# An antibody Fv against ribosomal RNA large subunit methyltransferase H

The starting design was an antibody Fv that sat with both chains against ribosomal RNA large subunit methyltransferase H from Betaproteobacteria. Nothing here was measured; every structure and every effect on binding is a prediction.

Target: MARLHVLAVSARLPDWAEAACADYARRMPRGYEVARIAIRNGKRLHAALPKGARLVALDERGKDFTTAQFSALLNIETAFVIGGPDGLDEGIKRQSALLLRVSSLTLPHALAQVVLMEQLYRAATLLTGHPYHRS

Starting design: VH: QVQLQESGPGLVKPSQTLSLTCSFSGFSLSDSLVAVGWIRQPSGKGLEWLAHIYYDDVKFYNPSLKSRLTISKDTSKNQVSLKITSVTAADTAVYFCARIEIEIRAFDSWGQGTLVTVSS VL: DIQMTQSTSSLSASVGDRVTITCRASQSIQGDLNWYQQKPGKAVKLLIYWAIFLESGVPSRFSGSGSGTDYTLTISSLQQEDFATYFCQQRYSDSWTFGQGTKLEIK

Structure prediction before any mutation:
Amino acid sequence: MARLHVLAVSARLPDWAEAACADYARRMPRGYEVARIAIRNGKRLHAALPKGARLVALDERGKDFTTAQFSALLNIETAFVIGGPDGLDEGIKRQSALLLRVSSLTLPHALAQVVLMEQLYRAATLLTGHPYHRS
Amino acid sequence: QVQLQESGPGLVKPSQTLSLTCSFSGFSLSDSLVAVGWIRQPSGKGLEWLAHIYYDDVKFYNPSLKSRLTISKDTSKNQVSLKITSVTAADTAVYFCARIEIEIRAFDSWGQGTLVTVSS
Amino acid sequence: DIQMTQSTSSLSASVGDRVTITCRASQSIQGDLNWYQQKPGKAVKLLIYWAIFLESGVPSRFSGSGSGTDYTLTISSLQQEDFATYFCQQRYSDSWTFGQGTKLEIK
């Protein structure tokens, strides 16, 4: 049923990051539900990829998108993939439709996941009409 | 500045092997975010992707031509080569090399092309 | 292989016109489509990737749209330098294929 997927190669988030990600996931508008999947081992990532979803890999060397460009990504079923400390497998990057950078600044993996979830929430509320990002 | 330039024999006889070289500058195939590929265009016709190669020697070939194609690279020389065996008149075309930007999976920089004619 | 069809091989237009070029895939490609511009004696130029995103340095008068099997390239106000041949290309499968091209000519 989820239209959006977030697959992260990281078995453990700090409590603050898990709470933030879970809160954004619960608040996603209808039609933009997010399934969050923690992948403990990068080798298992290929098998966990949802069939039929377009892949967007988060990468420090990826494209910078504006909020408007990012919201356009939600027009089809999309899986966002976040690598662990060692990065993503080259095969995953090559099959990805897009390599995306979430910040020109270096972010810790936990914060990068929170930022992605906030941006998904922001994009979905823009597409569906708006309670705004401030709460 | 990214530049690619094709070189080839100009004329090749039927049944022989066509060898092409792409020389490029402004990037390196040591970069995991780029690849180099070959595309051809017969006169008055569309474009046909042939093959491409990544920094780690992973290769992809057009399935309809795969048995006749060999792509290779020399990273230190900034060169990528393509060989096509057993050529016929159907292989007469302008041959382009182009960089693939993996971030967007597109041919983002192209050479000017080189004409190869297969004629007896 | 996924066949890409540009049903119009040649299109005539005047400077200032709004021009639409179409491309149809033989199966759904989920927006995995690029647009390229080719002029005689010039290197081929990437215009649009993933159906709708403008490549850096491409004028904003170019835009892409479409989904599923049907895609369009639009030039909102045609300029003299836009007379060229335009190709779509799918990147959905591991066997990348191009349309046959649409030549845009001065009227």

Residues are numbered sequentially along each chain, without an antibody scheme. At the centre, heavy-chain E103 made a backbone hydrogen bond with target L99. On one side, heavy-chain D31 and L33 met target R61, while heavy-chain Y54, Y55 and D56 faced the target helix carrying E90 and R94. On the other, light-chain W50 and F53 covered a largely hydrophobic surface that included target F65, L73 and L98.

## The central strand and the neighbouring hydrophobic patch

The heavy-chain E103T variant's predicted affinity rose far above that of the starting design. This CDR-H3 position kept its backbone hydrogen bond and packing with target L99, and gave up a contact with target G62. A compact, uncharged side chain may fit beside the target strand more easily than a long carboxylate, which is costly to shield from water. This variant became the parent, the design on which further substitutions were made.

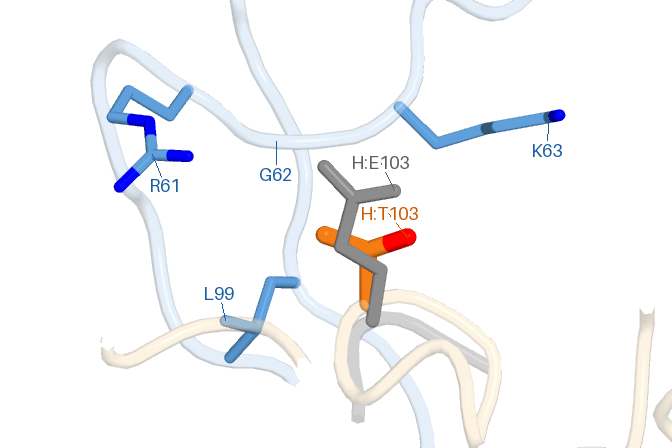
Heavy-chain E103T is shown with the old side chain in gray, the new one in orange, and target R61, G62, K63 and L99 in blue. Only one of the repeated predictions is pictured each time, with dashes for its possible hydrogen bonds; the discussion ignores those that don't recur across predictions.

With light-chain F53L, modelled binding to the target dropped. The CDR-L2 phenylalanine had touched target F65, Q69, A72 and L73, whereas leucine reached only F65 and Q69. The smaller side chain probably left part of the helix uncovered, and phenylalanine stayed.

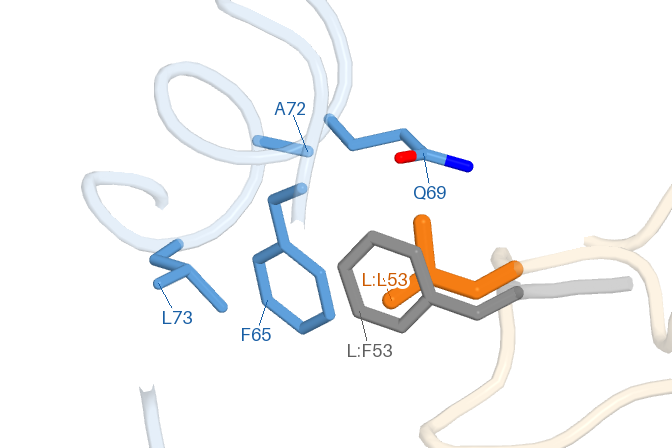
Light-chain F53L is shown against target F65, Q69, A72 and L73.

Predicted binding after heavy-chain T103Y with light-chain W50D/I52W was far weaker. In the parent, the threonine lay against target L99, the tryptophan covered target residues including R54 and L98, and the isoleucine grazed target A72. The variant could not be placed reliably on the target, so its contacts could not single out a cause. It was set aside.

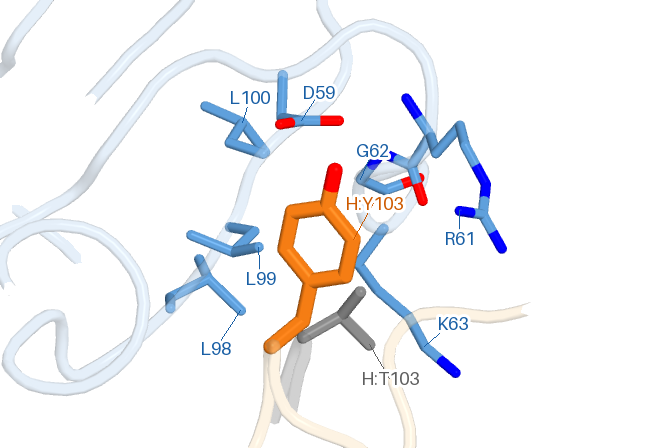
Heavy-chain T103Y is shown near target R61, G62, K63 and L99, with the variant laid onto the parent's pose.

After light-chain F53W, the Fv was expected to hold the target more loosely than the parent did. Tryptophan retained target F65, Q69 and A72 but, like leucine, lost L73. Since both a smaller and a larger residue fell short, shape probably mattered more than bulk. Phenylalanine was kept.

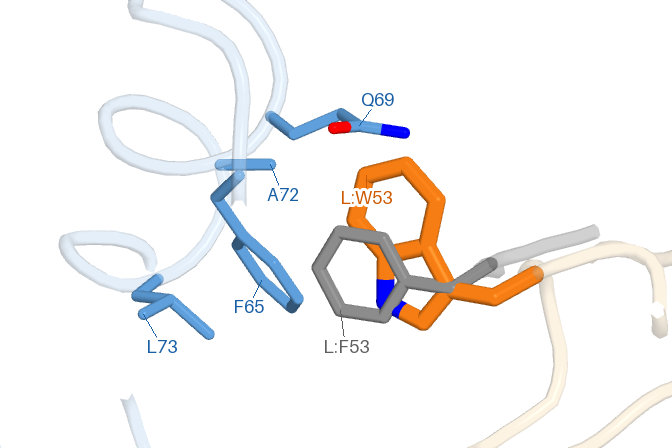
Light-chain F53W appears beside target F65, Q69, A72 and L73.

## The E90 helix and the surfaces around R54 and L99

Following heavy-chain Y55H, computed binding was enhanced. Both rings rested on target E90, so that contact alone did not explain the gain. Elsewhere, heavy-chain V58 came against target R94 and light-chain R91 lost its packing with target A97, suggesting a small shift in how the Fv sat. Histidine was carried forward.

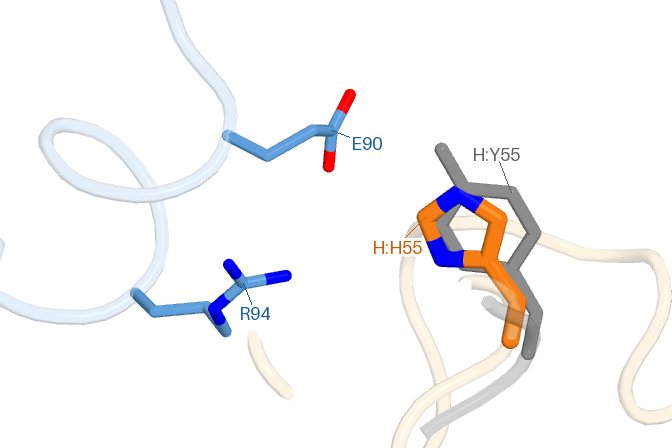
Heavy-chain Y55H is shown with target E90 and R94.

The light-chain G31N variant's predicted affinity stayed about level with the parent's. The CDR-L1 glycine had only brushed target R54, and asparagine made similarly faint contact with target N75 and I76. Light-chain D32 gained a salt bridge to target R54 and light-chain Y49 met target L98, but heavy-chain R105 brought a like charge near target R54. These effects may have cancelled, and the parent was retained.

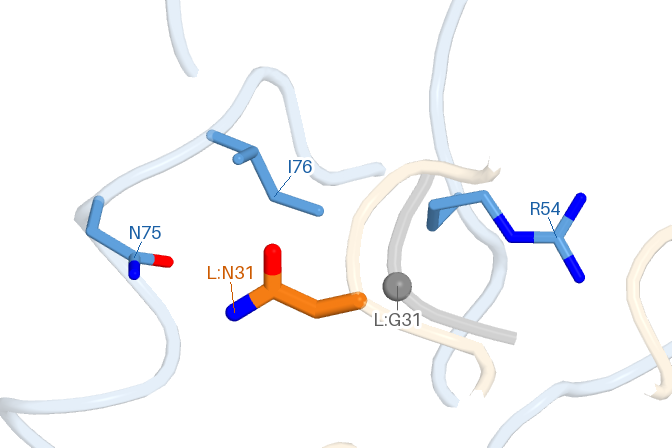
Light-chain G31N is drawn among target R54, N75 and I76.

Given heavy-chain T103Y alone, modelled binding dropped steeply. Threonine had held target L99 through packing and a backbone hydrogen bond, but tyrosine yielded no dependable bound arrangement and was not kept. Its ring probably lacked room where the backbones met, which could also account for the earlier combination containing it.

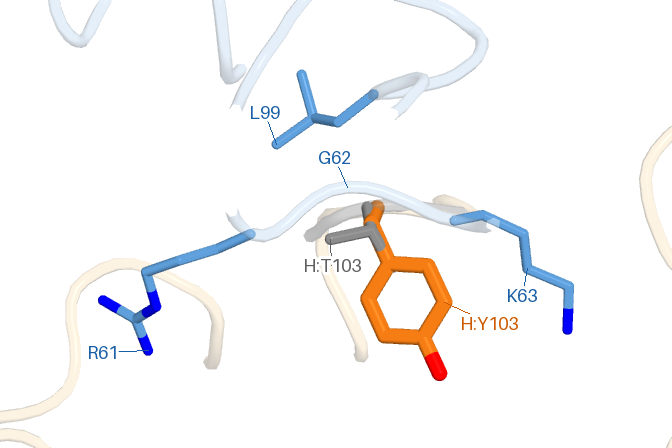
Heavy-chain T103Y is shown beside target R61, G62, K63 and L99.

Predicted binding after heavy-chain I102L with light-chain G31N/W50D was stronger. Heavy-chain L102 packed against target R94, which isoleucine had scarcely reached, and light-chain N31 settled on target I76. Light-chain D50 gave up tryptophan's contacts with target V56, L73 and A97, kept L98, and formed a salt bridge with R54. Heavy-chain R105 also gained a hydrogen bond to the backbone of target S96.

All three substitutions entered the parent. The asparagine had made little difference alone, but how the gain was shared within this combination remained unresolved.

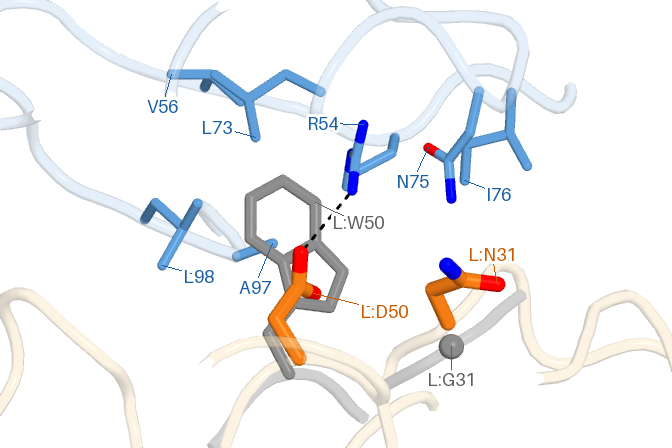
Light-chain G31N/W50D is shown with target R54, V56, L73, I76, A97 and L98.

## Around target R94 and the backbone beyond it

After heavy-chain Y54K, the Fv was predicted to hold on far more loosely than the parent. Tyrosine had lain against target R94, whereas lysine formed a salt bridge with target E90. Heavy-chain D56 and V58 both lost their hold on target R94, although heavy-chain F60 gained a contact there. The new charge pair apparently could not repay the disruption around that arginine, and tyrosine stayed.

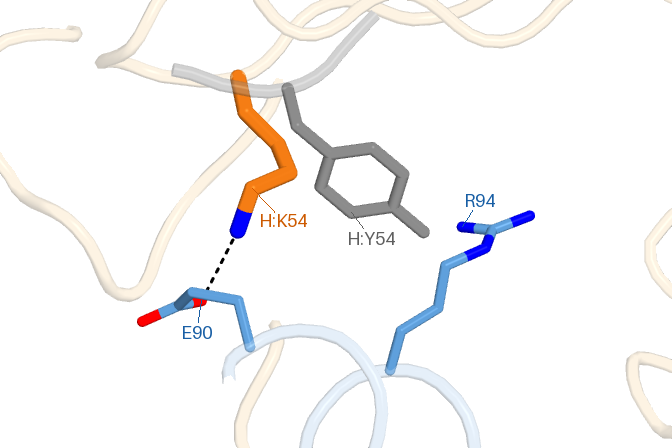
Heavy-chain Y54K appears with target E90 and R94.

Following heavy-chain R105E with light-chain Y49R/I52F, computed binding was greatly reduced. In the parent, the arginine hydrogen-bonded to the backbone of target Q95 and S96, the framework tyrosine touched target L98, and the isoleucine touched target A72. Glutamate cannot donate hydrogen bonds as arginine does, but with simultaneous changes and no trustworthy pose, that was only one possible cause. None was kept.

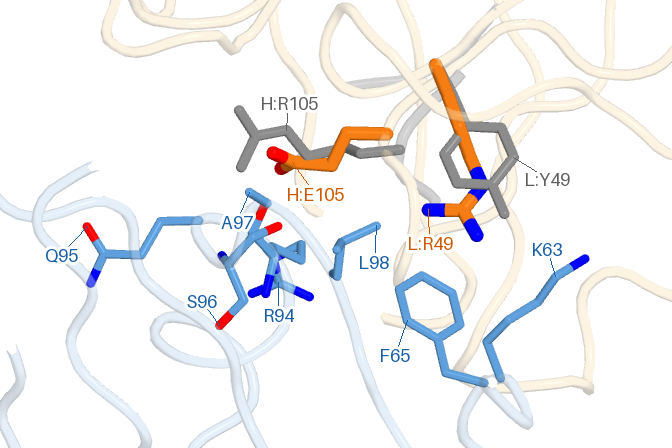
Heavy-chain R105E and light-chain Y49R are shown near target Q95, S96 and L98, with the variant overlaid on the parent's pose.

The heavy-chain Y54D variant's predicted affinity sank below the parent's. Aspartate replaced tyrosine's packing against target R94 with a salt bridge to it. Neither charge tried here matched the ring, which suggests that a flat surface served better against an arginine already paired with heavy-chain D56. Tyrosine again remained.

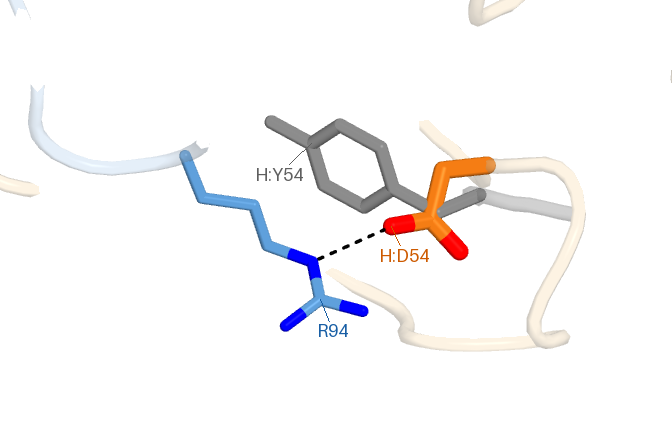
Heavy-chain Y54D is shown next to target R94.

## From the target's R61 loop across to R54

With heavy-chain S32P/T103V and light-chain R91Q, modelled binding fell sharply. The serine had made only glancing contacts, while the threonine and arginine had hydrogen-bonded to the target backbone at L99 and A97, respectively. Proline might have distorted CDR-H1, or either other change might have loosened the grip on the strand. No convincing pose emerged to distinguish these possibilities, and the parent stood.

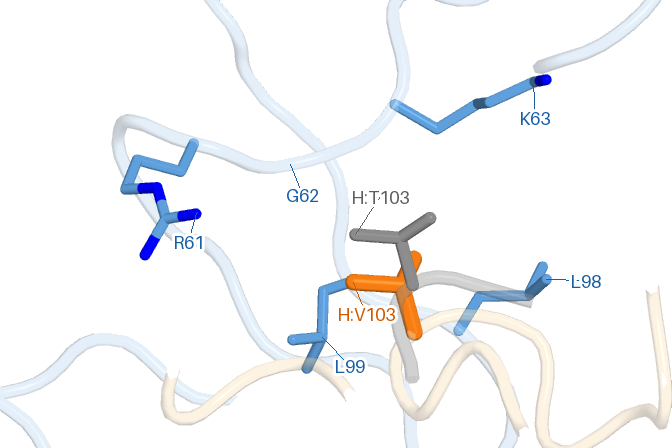
Heavy-chain T103V is drawn near target G62, K63, L98 and L99, with the variant placed on the parent's pose.

Predicted binding after heavy-chain D56F/V58I/L102W was much weaker. All three original residues had contacted target R94, the aspartate through a salt bridge. Removing that charge while adding bulk plausibly left the arginine unpaired and crowded, though the variant's placement was too uncertain to tell. The combination was dropped.

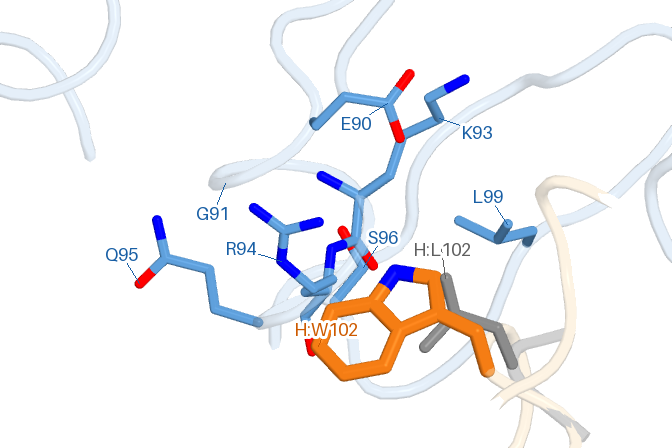
Heavy-chain L102W is shown near target K93, R94, Q95 and L99, with the variant superimposed on the parent's pose.

After heavy-chain S32Y, the Fv was expected to hold on about as tightly as the parent. Serine had skimmed target R61, E90 and K93, whereas tyrosine hydrogen-bonded to target D59 and packed against D59, R61 and K93. The added contacts brought no clear benefit, perhaps because burying polar groups carries its own cost. Serine was retained.

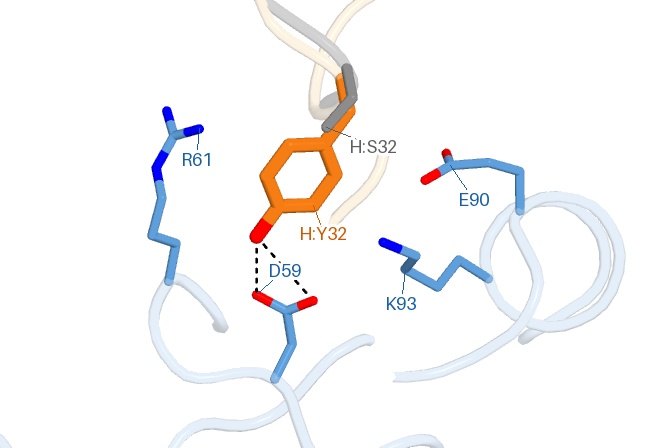
Heavy-chain S32Y appears among target D59, R61, E90 and K93.

Following light-chain D50N, computed binding was essentially unaltered. Asparagine kept the contact with target L98 and replaced the salt bridge to target R54 with a hydrogen bond, while heavy-chain R105 gained a hydrogen bond to the backbone of target R94. A small polar partner for target R54 therefore seemed sufficient without a full charge. The parent kept its aspartate.

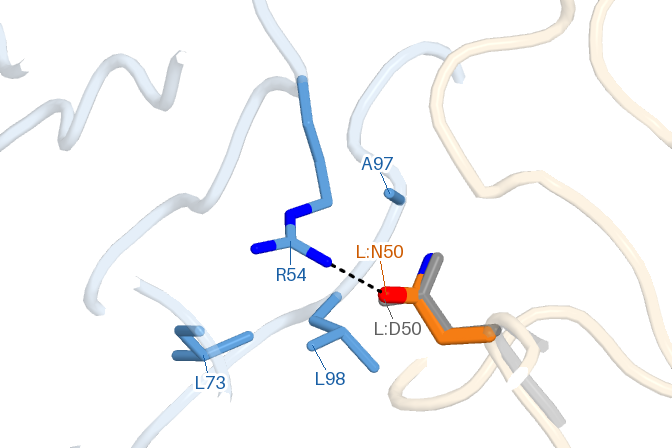
Light-chain D50N is shown with target R54, L73, A97 and L98.

## The interface as a whole

The best design carried heavy-chain Y55H/I102L/E103T and light-chain G31N/W50D. Its predicted binding was far stronger than the starting design's, and its interface was modelled with confidence.

Final design: VH: QVQLQESGPGLVKPSQTLSLTCSFSGFSLSDSLVAVGWIRQPSGKGLEWLAHIYHDDVKFYNPSLKSRLTISKDTSKNQVSLKITSVTAADTAVYFCARIELTIRAFDSWGQGTLVTVSS VL: DIQMTQSTSSLSASVGDRVTITCRASQSIQNDLNWYQQKPGKAVKLLIYDAIFLESGVPSRFSGSGSGTDYTLTISSLQQEDFATYFCQQRYSDSWTFGQGTKLEIK

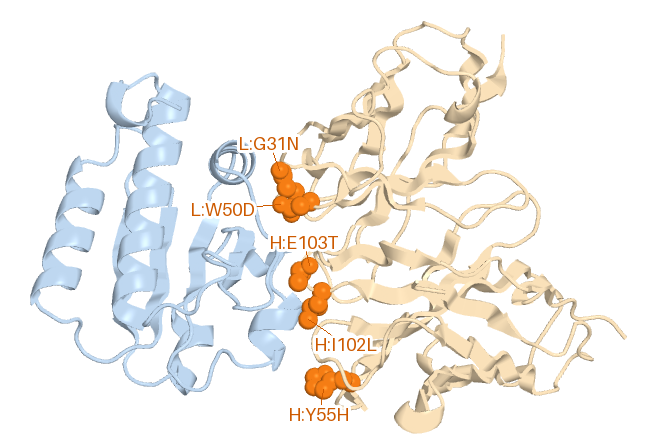
The final complex is shown with the target in pale blue, the Fv in pale orange, and side chains that differ from the start as orange spheres.

At the centre, the predictions favor a compact threonine at heavy-chain 103, backbone to backbone with target L99, while heavy-chain R105 and light-chain R91 hydrogen-bond to the nearby target backbone. Around target R94, they favor an aromatic ring at heavy-chain 54, in a cluster with the acidic D56 and aliphatic V58 and L102 of the same chain. Histidine at heavy-chain 55 suits the position facing target E90. On the light chain, they favor phenylalanine at 53 for the target patch from F65 to L73, and accept either aspartate or asparagine at 50 opposite target R54.

The predictions argue against tyrosine or glutamate at heavy-chain 103, a charge of either sign at heavy-chain 54, and leucine or tryptophan at light-chain 53. They also discourage combinations that crowd target R94 or remove the backbone-binding arginines, although those substitutions were never examined singly.